# Side chains at the interface of a DUF6984 minibinder

The target is a DUF6984 domain-containing protein from Pseudomonadota.

Target sequence: MNFLLSDNEKNLILAISSQLNRKNGDQLRADLKNARVESRTSDGSRVSFDILGYERPQYRGQHPYEVEGKLTDEDGGELSVLLYADENDRLLELEIIRWDGNDLINPNWGALSLYK

Its site spans several strands and their adjoining loops. The strands offer hydrophobic Leu82, Tyr84 and Ile97 among charged residues, including Arg46, Lys70, Glu68, Glu78, Glu93 and Glu95. The loops add Pro64, Glu66 and Trp99, among others. The binder is an 80-residue minibinder that faces this surface with helices 2 and 3.

Starting sequence: MKLSEKEKKEALKKMRKLYKEIKAFREKHLGNKKLAKKLKKMLETLQKTIDRLENGPGGDIFVPLYERLKERFQKMVEAQ

Co-folded model of the target and the binder:
């Protein structure tokens, strides 16, 4: 298992952090520095994170950072990106939704747009 | 922005209704493996959205997600 975040995952999280208020952005950037991948789905559409030195509570629910990403897949498929935090506002999970139900192919990260 | 508790309950009701509709449609079309797989992924996405809305602070971001899933499902039904 590869515990390292990809460059695309790191850059996405950094871009999201720049859209948050100072407190939440600072926390997310700090979490990113200590983040490792706990698991990935085979197409990379869901990525769960651990944070070194942080004992995560057993929280059933998640809440999104209030920034959504939009981009297209290699074949033009419409994608949305959500980043989730746990009950302590700590980095938890990345979700990339392909709205037609197909697996991800090769997202066009250069076309990423972020919305609040 | 958070949904009010009333808005959260109404959104959950709509999402659960949509879940049942997609599940029923998938069960009628299990012989079409490609369609059934797509519908299964839609059910998984919708279920996670329900869980996040129900167990979290209820951000209004989940309403547009629900609407996009509903729209895509309706188009899939029409294509059959």

Every structure and binding outcome here is computed, and none is measured.

## L65A

Binder Leu65, in helix 3, rests against the target's Leu82 and Trp99.

Q: Can I order L65A without worrying about losing binding?

A: No, binding is predicted to drop. The mutant cannot be placed reliably on the target, but alanine is probably too short to fill the space between those hydrophobic side chains. Leu65 stays.

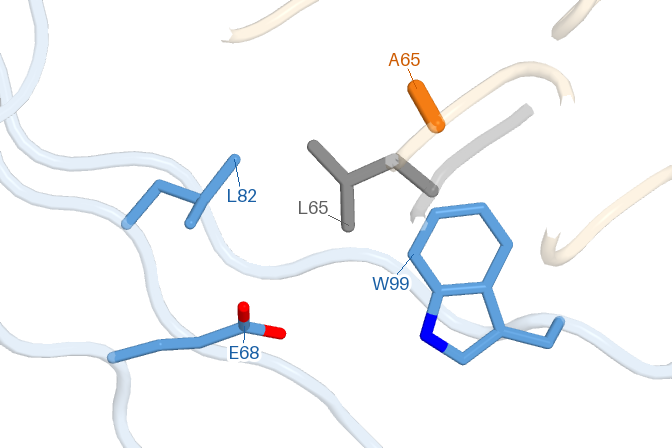
L65A near target Glu68, Leu82 and Trp99, with the old side chain gray, the new one orange and target residues blue. These views use one predicted model apiece and draw its polar contacts as dashes; the text follows the consensus of the predictions, so the two can differ.

## R68I

Binder Arg68, in helix 3, forms a salt bridge with the target's Glu68, hydrogen bonds to Ser80 and lies against Trp99, close to positively charged Lys70.

Q: Is the R68I mutant a poorer binder than the starting design?

A: Yes, a far poorer one in the prediction. No dependable binding arrangement emerges. Short, branched isoleucine presumably lacks the reach this position needs, and Arg68 remains.

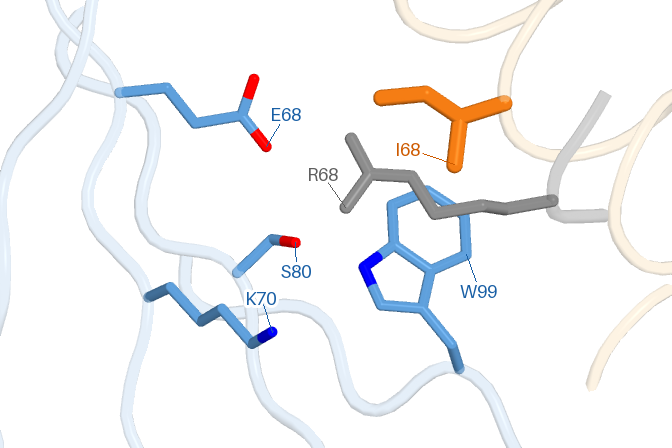
R68I with target Glu68, Lys70, Ser80 and Trp99.

## L69F

Next along helix 3, binder Leu69 touches the target's Trp99.

Q: Gain, loss or no change from L69F?

A: A large predicted gain, and this becomes the best design so far. Phe69 also meets Trp99, and its ring plausibly covers the flat indole better. Elsewhere, binder Ile61 gains contact with target Glu68, binder Arg68 trades target Glu68 and Ser80 for Glu78, and binder Met1 loses a backbone hydrogen bond to target Glu66.

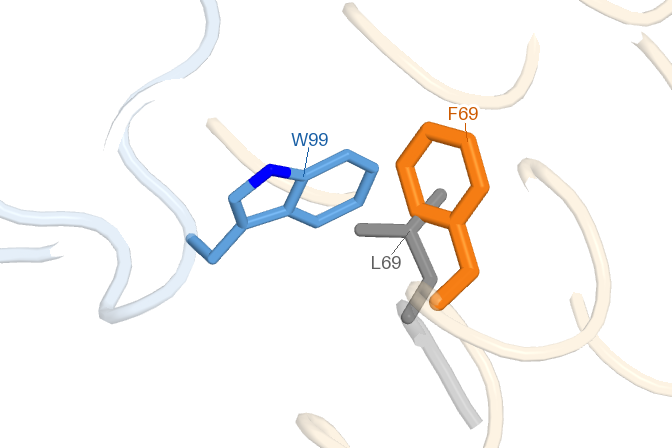
L69F beside target Trp99.

## M1G

Met1, in the binder's opening loop, now has no steady partner on the target.

Q: Can you tell me whether binding gets worse or better with M1G?

A: Most likely neither, according to the prediction. Gly1 only grazes target Glu66, suggesting that a side chain here contributes little. The replacement is not kept.

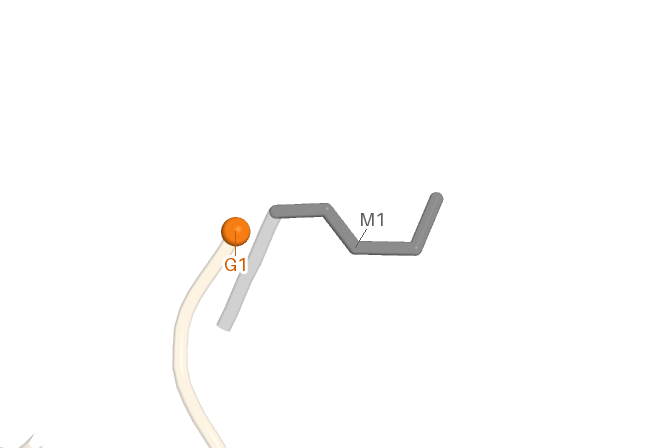
M1G, with no target residue near enough to draw.

## F69I

Binder Phe69 lies against the target's Trp99.

Q: Is binding to the target worse or better with F69I?

A: Far worse, as modelled. Ile69 still reaches Trp99, while binder Arg68 returns from target Glu78 to Glu68 and Ser80. A compact, branched side chain apparently cannot substitute for a broad aromatic face, so Phe69 stays.

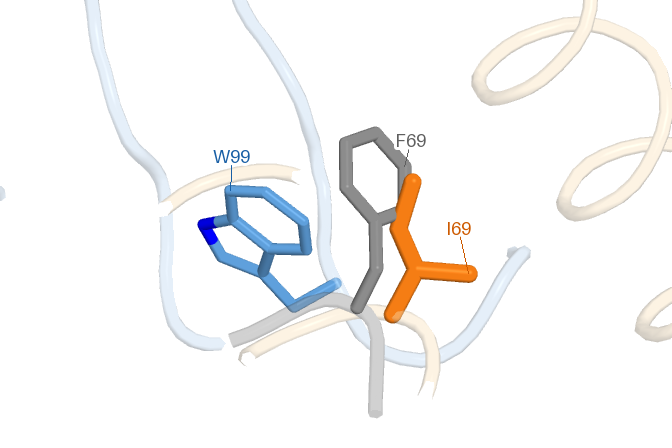
F69I beside target Trp99.

## I61T

Early in helix 3, binder Ile61 nestles among the target's Pro64, Glu68 and Leu82.

Q: Can I order I61T and expect to keep binding?

A: No, predicted binding falls. Thr61 keeps Pro64 and hydrogen bonds to target Glu66, but loses Glu68 and Leu82. The polar bond seems not to repay the lost packing, and isoleucine is retained.

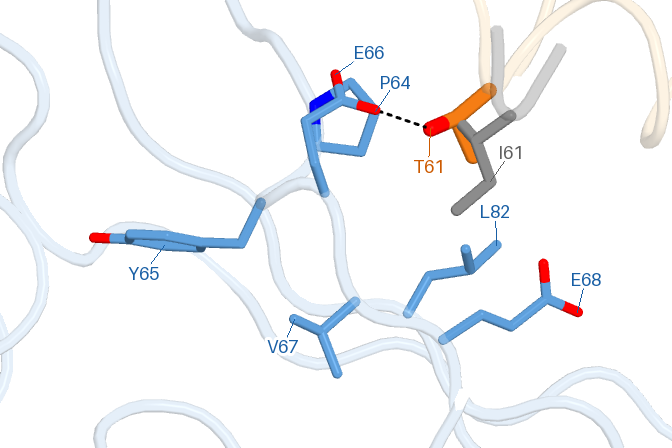
I61T with target Pro64, Glu66, Glu68 and Leu82.

## R68M

In the best design so far, binder Arg68 pairs with the target's Glu78 and lies along Trp99, near Lys70.

Q: Is the R68M mutant a poorer binder than that design?

A: No, it is predicted to be about equivalent. Met68 keeps the Trp99 contact and gives up both the salt bridge and the like-charge encounter with Lys70. A long, flexible chain may therefore matter more here than charge. With no clear advantage to methionine, Arg68 stays.

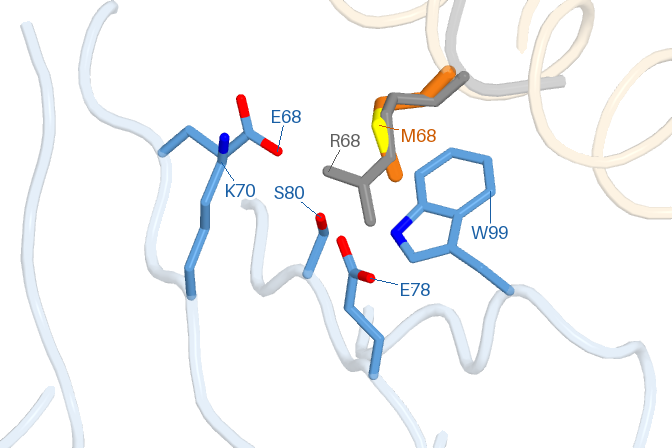
R68M with target Glu68, Lys70, Glu78, Ser80 and Trp99.

## I61Y

Return to binder Ile61 and its target partners, Pro64, Glu68 and Leu82.

Q: Gain, loss or no change from I61Y?

A: A predicted loss, so Ile61 remains. Tyr61 lies along target Pro64, Tyr65 and Glu66 and hydrogen bonds to the backbone of Glu66 and Val67. Like threonine, it gains polar bonding but leaves Glu68 and Leu82, which suggests that a compact hydrophobic group fits this spot better.

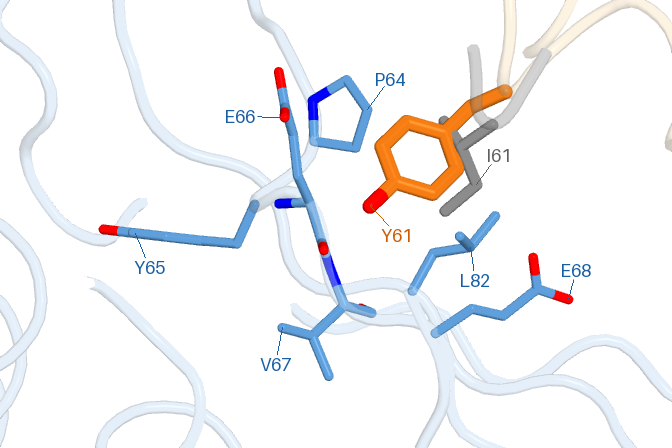
I61Y with target Pro64, Tyr65, Glu66, Val67, Glu68 and Leu82.

## F62S

Binder Phe62, also in helix 3, sits against the target's Pro64.

Q: Can you tell me, please, whether binding gets worse or better with F62S?

A: Worse, the prediction says. Ser62 scarcely reaches Pro64. Aromatic rings pair well with proline, and small, polar serine probably leaves that surface uncovered. Phe62 is kept.

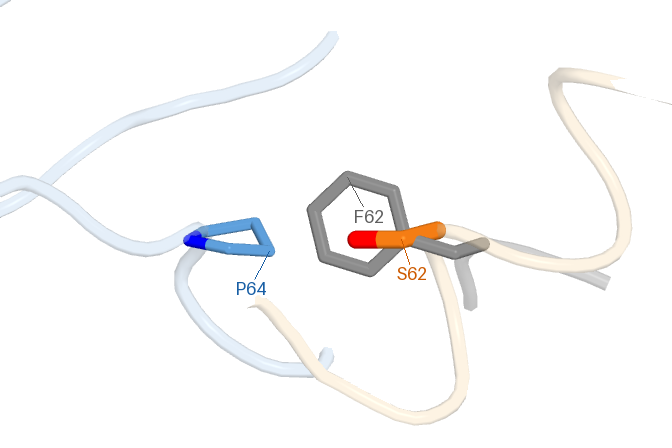
F62S beside target Pro64.

## R52Y

From helix 2, binder Arg52 hydrogen bonds to the target's Gln62 and Tyr84, leans on Tyr84, and forms salt bridges with Glu93 and Glu95.

Q: Is binding worse or better with R52Y?

A: Predicted binding is far worse, and the complex is too uncertain to assign new contacts. Neutral, rigid tyrosine presumably cannot satisfy the acidic residues and hydrogen-bond partners that arginine serves together. Arg52 stays.

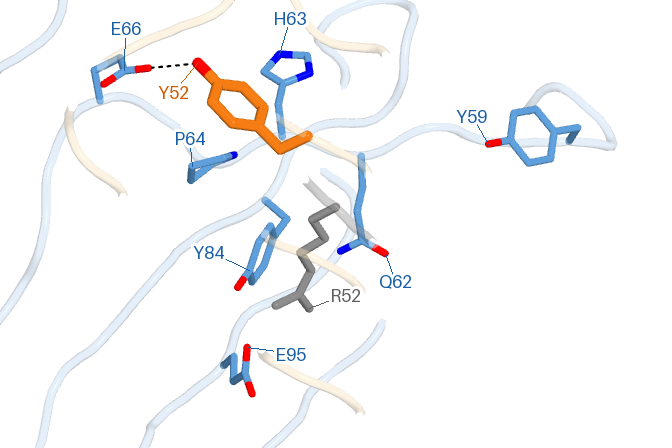
R52Y with target residues including Gln62, Tyr84 and Glu95.

## R68I alongside Phe69

With Phe69 next door, binder Arg68 contacts the target's Glu78 and Trp99 and sits near Lys70.

Q: Can I order R68I in this setting without worrying about losing binding?

A: No, binding is expected to drop sharply, again with no reliable placement. Since uncharged methionine is tolerated, lost charge alone cannot explain this. Isoleucine's short reach and branching near the backbone are likelier causes. Arginine remains.

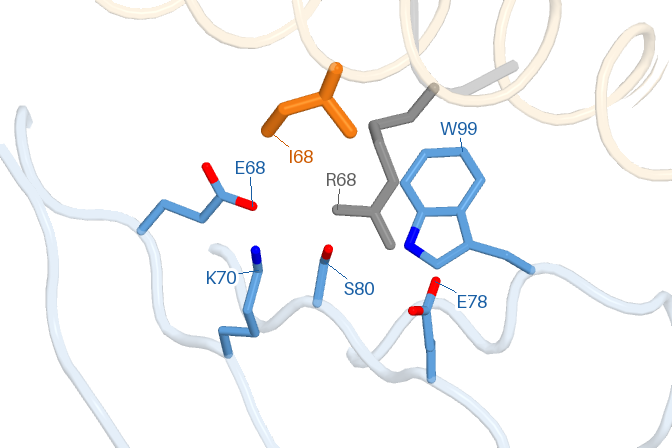
R68I with target Glu68, Lys70, Glu78, Ser80 and Trp99.

## R72Y

Farther along helix 3, binder Arg72 makes a salt bridge with the target's Glu78 and touches Trp99.

Q: Is the R72Y mutant a poorer binder than the best design so far?

A: No, it is predicted to be a far better one, and it is carried forward. Tyr72 hydrogen bonds to Glu78 and rests against both Glu78 and Trp99, so it probably succeeds by offering a ring while preserving a polar link. Binder Arg68 lets go of Glu78, and binder Ile61 gains packing and a backbone hydrogen bond with target Glu66.

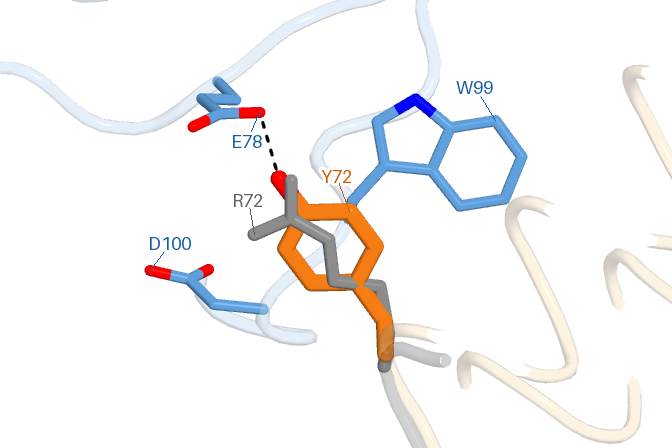
R72Y with target Glu78, Trp99 and Asp100.

## R68L

Binder Arg68 now pairs with the target's Glu68, still touching Trp99 and lying near Lys70.

Q: Gain, loss or no change from R68L?

A: A computed loss, so Arg68 stays. Leu68 keeps only Trp99, and binder Lys37 loses its salt bridge to target Asp103. Taken with methionine and isoleucine, this suggests that hydrophobicity is not enough without a long, flexible shape.

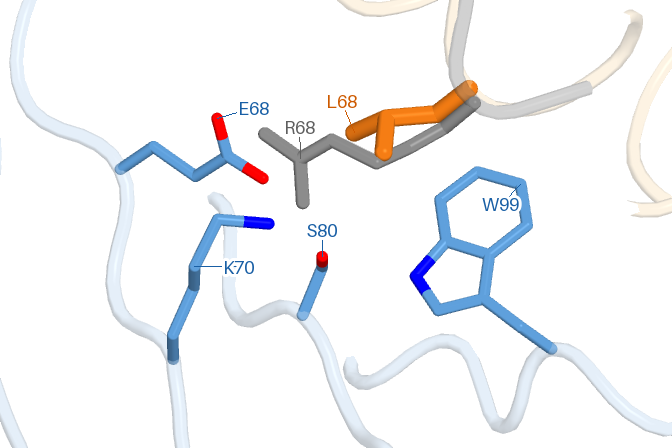
R68L with target Glu68, Lys70, Ser80 and Trp99.

## K38S

Binder Lys38, in helix 2, lies against Gly101 in a target loop.

Q: Can you tell me whether K38S makes binding worse or better?

A: Worse, as predicted, and Lys38 is retained. Ser38 still touches Gly101, so the local contacts do not explain the result. Losses elsewhere may contribute: binder Met76 leaves target Asp100, and binder Ile61 loses its backbone hydrogen bond to target Glu66.

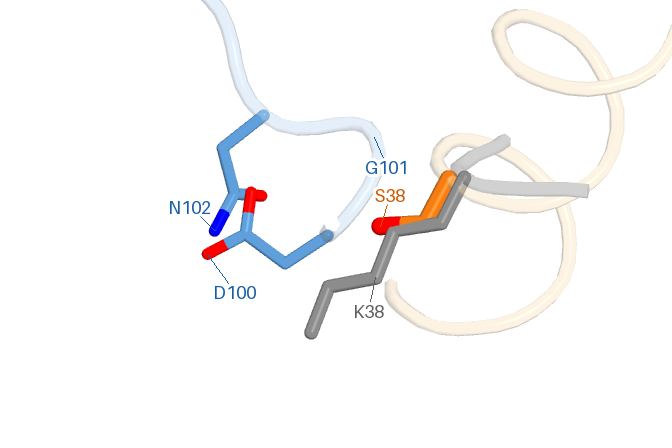
K38S with target Asp100, Gly101 and Asn102.

## F69V

Binder Phe69 now shares the target's Trp99 with binder Tyr72.

Q: Is binding to the target worse or better with F69V?

A: Far worse in the prediction. Val69 still touches Trp99, but binder Ile61 loses its hold on target Glu66. Like isoleucine, valine probably covers too little of the indole, even with Tyr72 nearby. Phe69 stays.

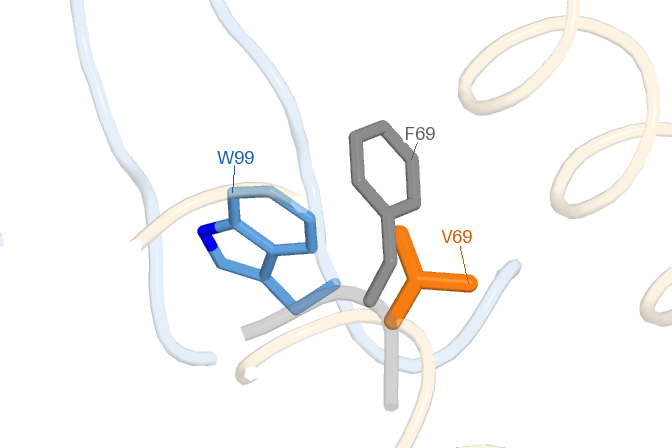
F69V beside target Trp99.

## G59K

Gly59, in the binder loop before helix 3, only brushes the target's Glu66.

Q: Can I order G59K without worrying about losing binding?

A: Yes, binding is expected to hold steady. Lys59 forms a salt bridge with Glu66 and hydrogen bonds to target His63 and the Pro64 backbone. However, binder Ile61 loses Glu66 and binder Lys37 loses target Asp103, so the changes may cancel. The replacement is not carried forward.

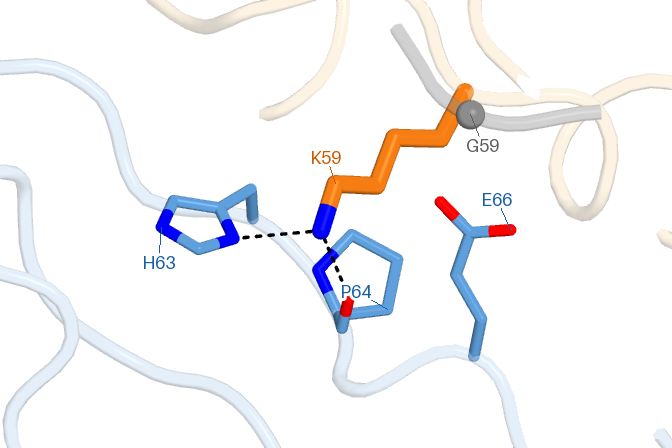
G59K with target His63, Pro64 and Glu66.

## F69Y

Binder Phe69 presents its ring to the target's Trp99, and tyrosine adds a hydroxyl to that ring.

Q: Is the F69Y mutant a poorer binder than the best design so far?

A: Yes, it is modelled as poorer, so Phe69 remains. Tyr69 keeps Trp99, while binder Ile61 loses its contacts with target Glu66. The hydroxyl finds no hydrogen-bond partner on the target and may be costly to accommodate.

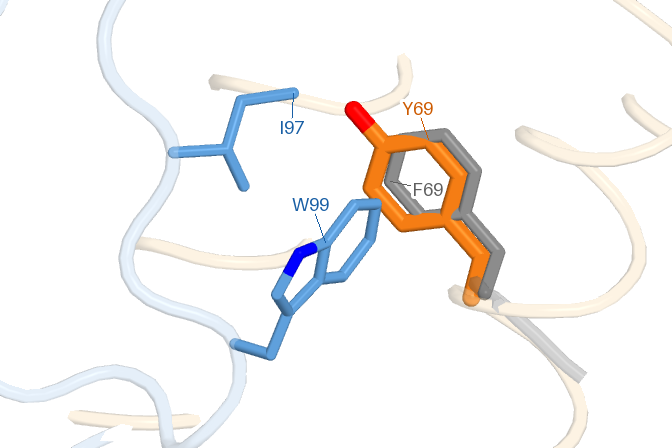
F69Y with target Ile97 and Trp99.

## K48R

Binder Lys48, in helix 2, forms a salt bridge with the target's Glu93, close to the target's like-charged Arg46.

Q: Gain, loss or no change from K48R?

A: A predicted gain, and the replacement is kept. Arg48 pairs with target Glu95 instead and lies against Arg46. The flat ends of arginines can stack despite their shared charge, especially near acidic residues, which may explain the benefit.

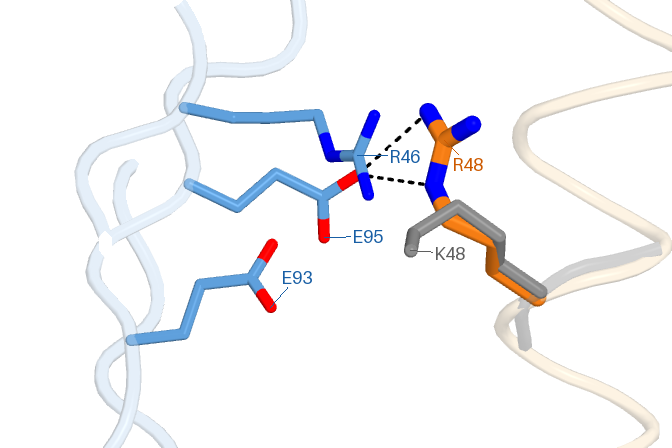
K48R with target Arg46, Glu93 and Glu95.

## L69F, R72Y and K48R together

The best design overall carries these three replacements. It is predicted to bind far better than the start, with a confidently modelled interface.

Final sequence: MKLSEKEKKEALKKMRKLYKEIKAFREKHLGNKKLAKKLKKMLETLQRTIDRLENGPGGDIFVPLYERFKEYFQKMVEAQ

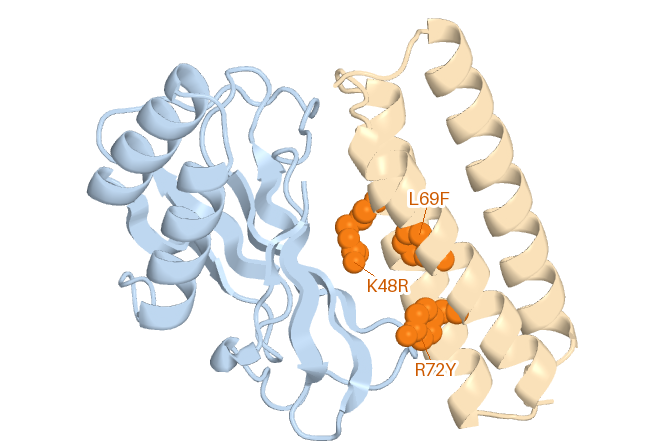
The final complex, with the target pale blue, the binder pale orange and the side chains from K48R, L69F and R72Y as orange spheres.

What does this target want from a binder? The predictions favor surrounding its Trp99 with side chains from helix 3: leucine at 65, a long, flexible arginine or methionine at 68, phenylalanine at 69, and tyrosine at 72, which also bonds to target Glu78. Beside target Pro64, they favor compact, hydrophobic isoleucine at binder position 61 and an aromatic ring at 62. On helix 2, they favor arginines at 48 and 52, facing the acidic patch of target Glu93 and Glu95, and lysine over serine at 38.

The predictions argue against small residues at binder positions 62 and 65, isoleucine or leucine at 68, an aliphatic side chain or added hydroxyl at 69, and tyrosine at 52. They also give no reward for new polar contacts at 59 or 61 that come at the expense of existing packing.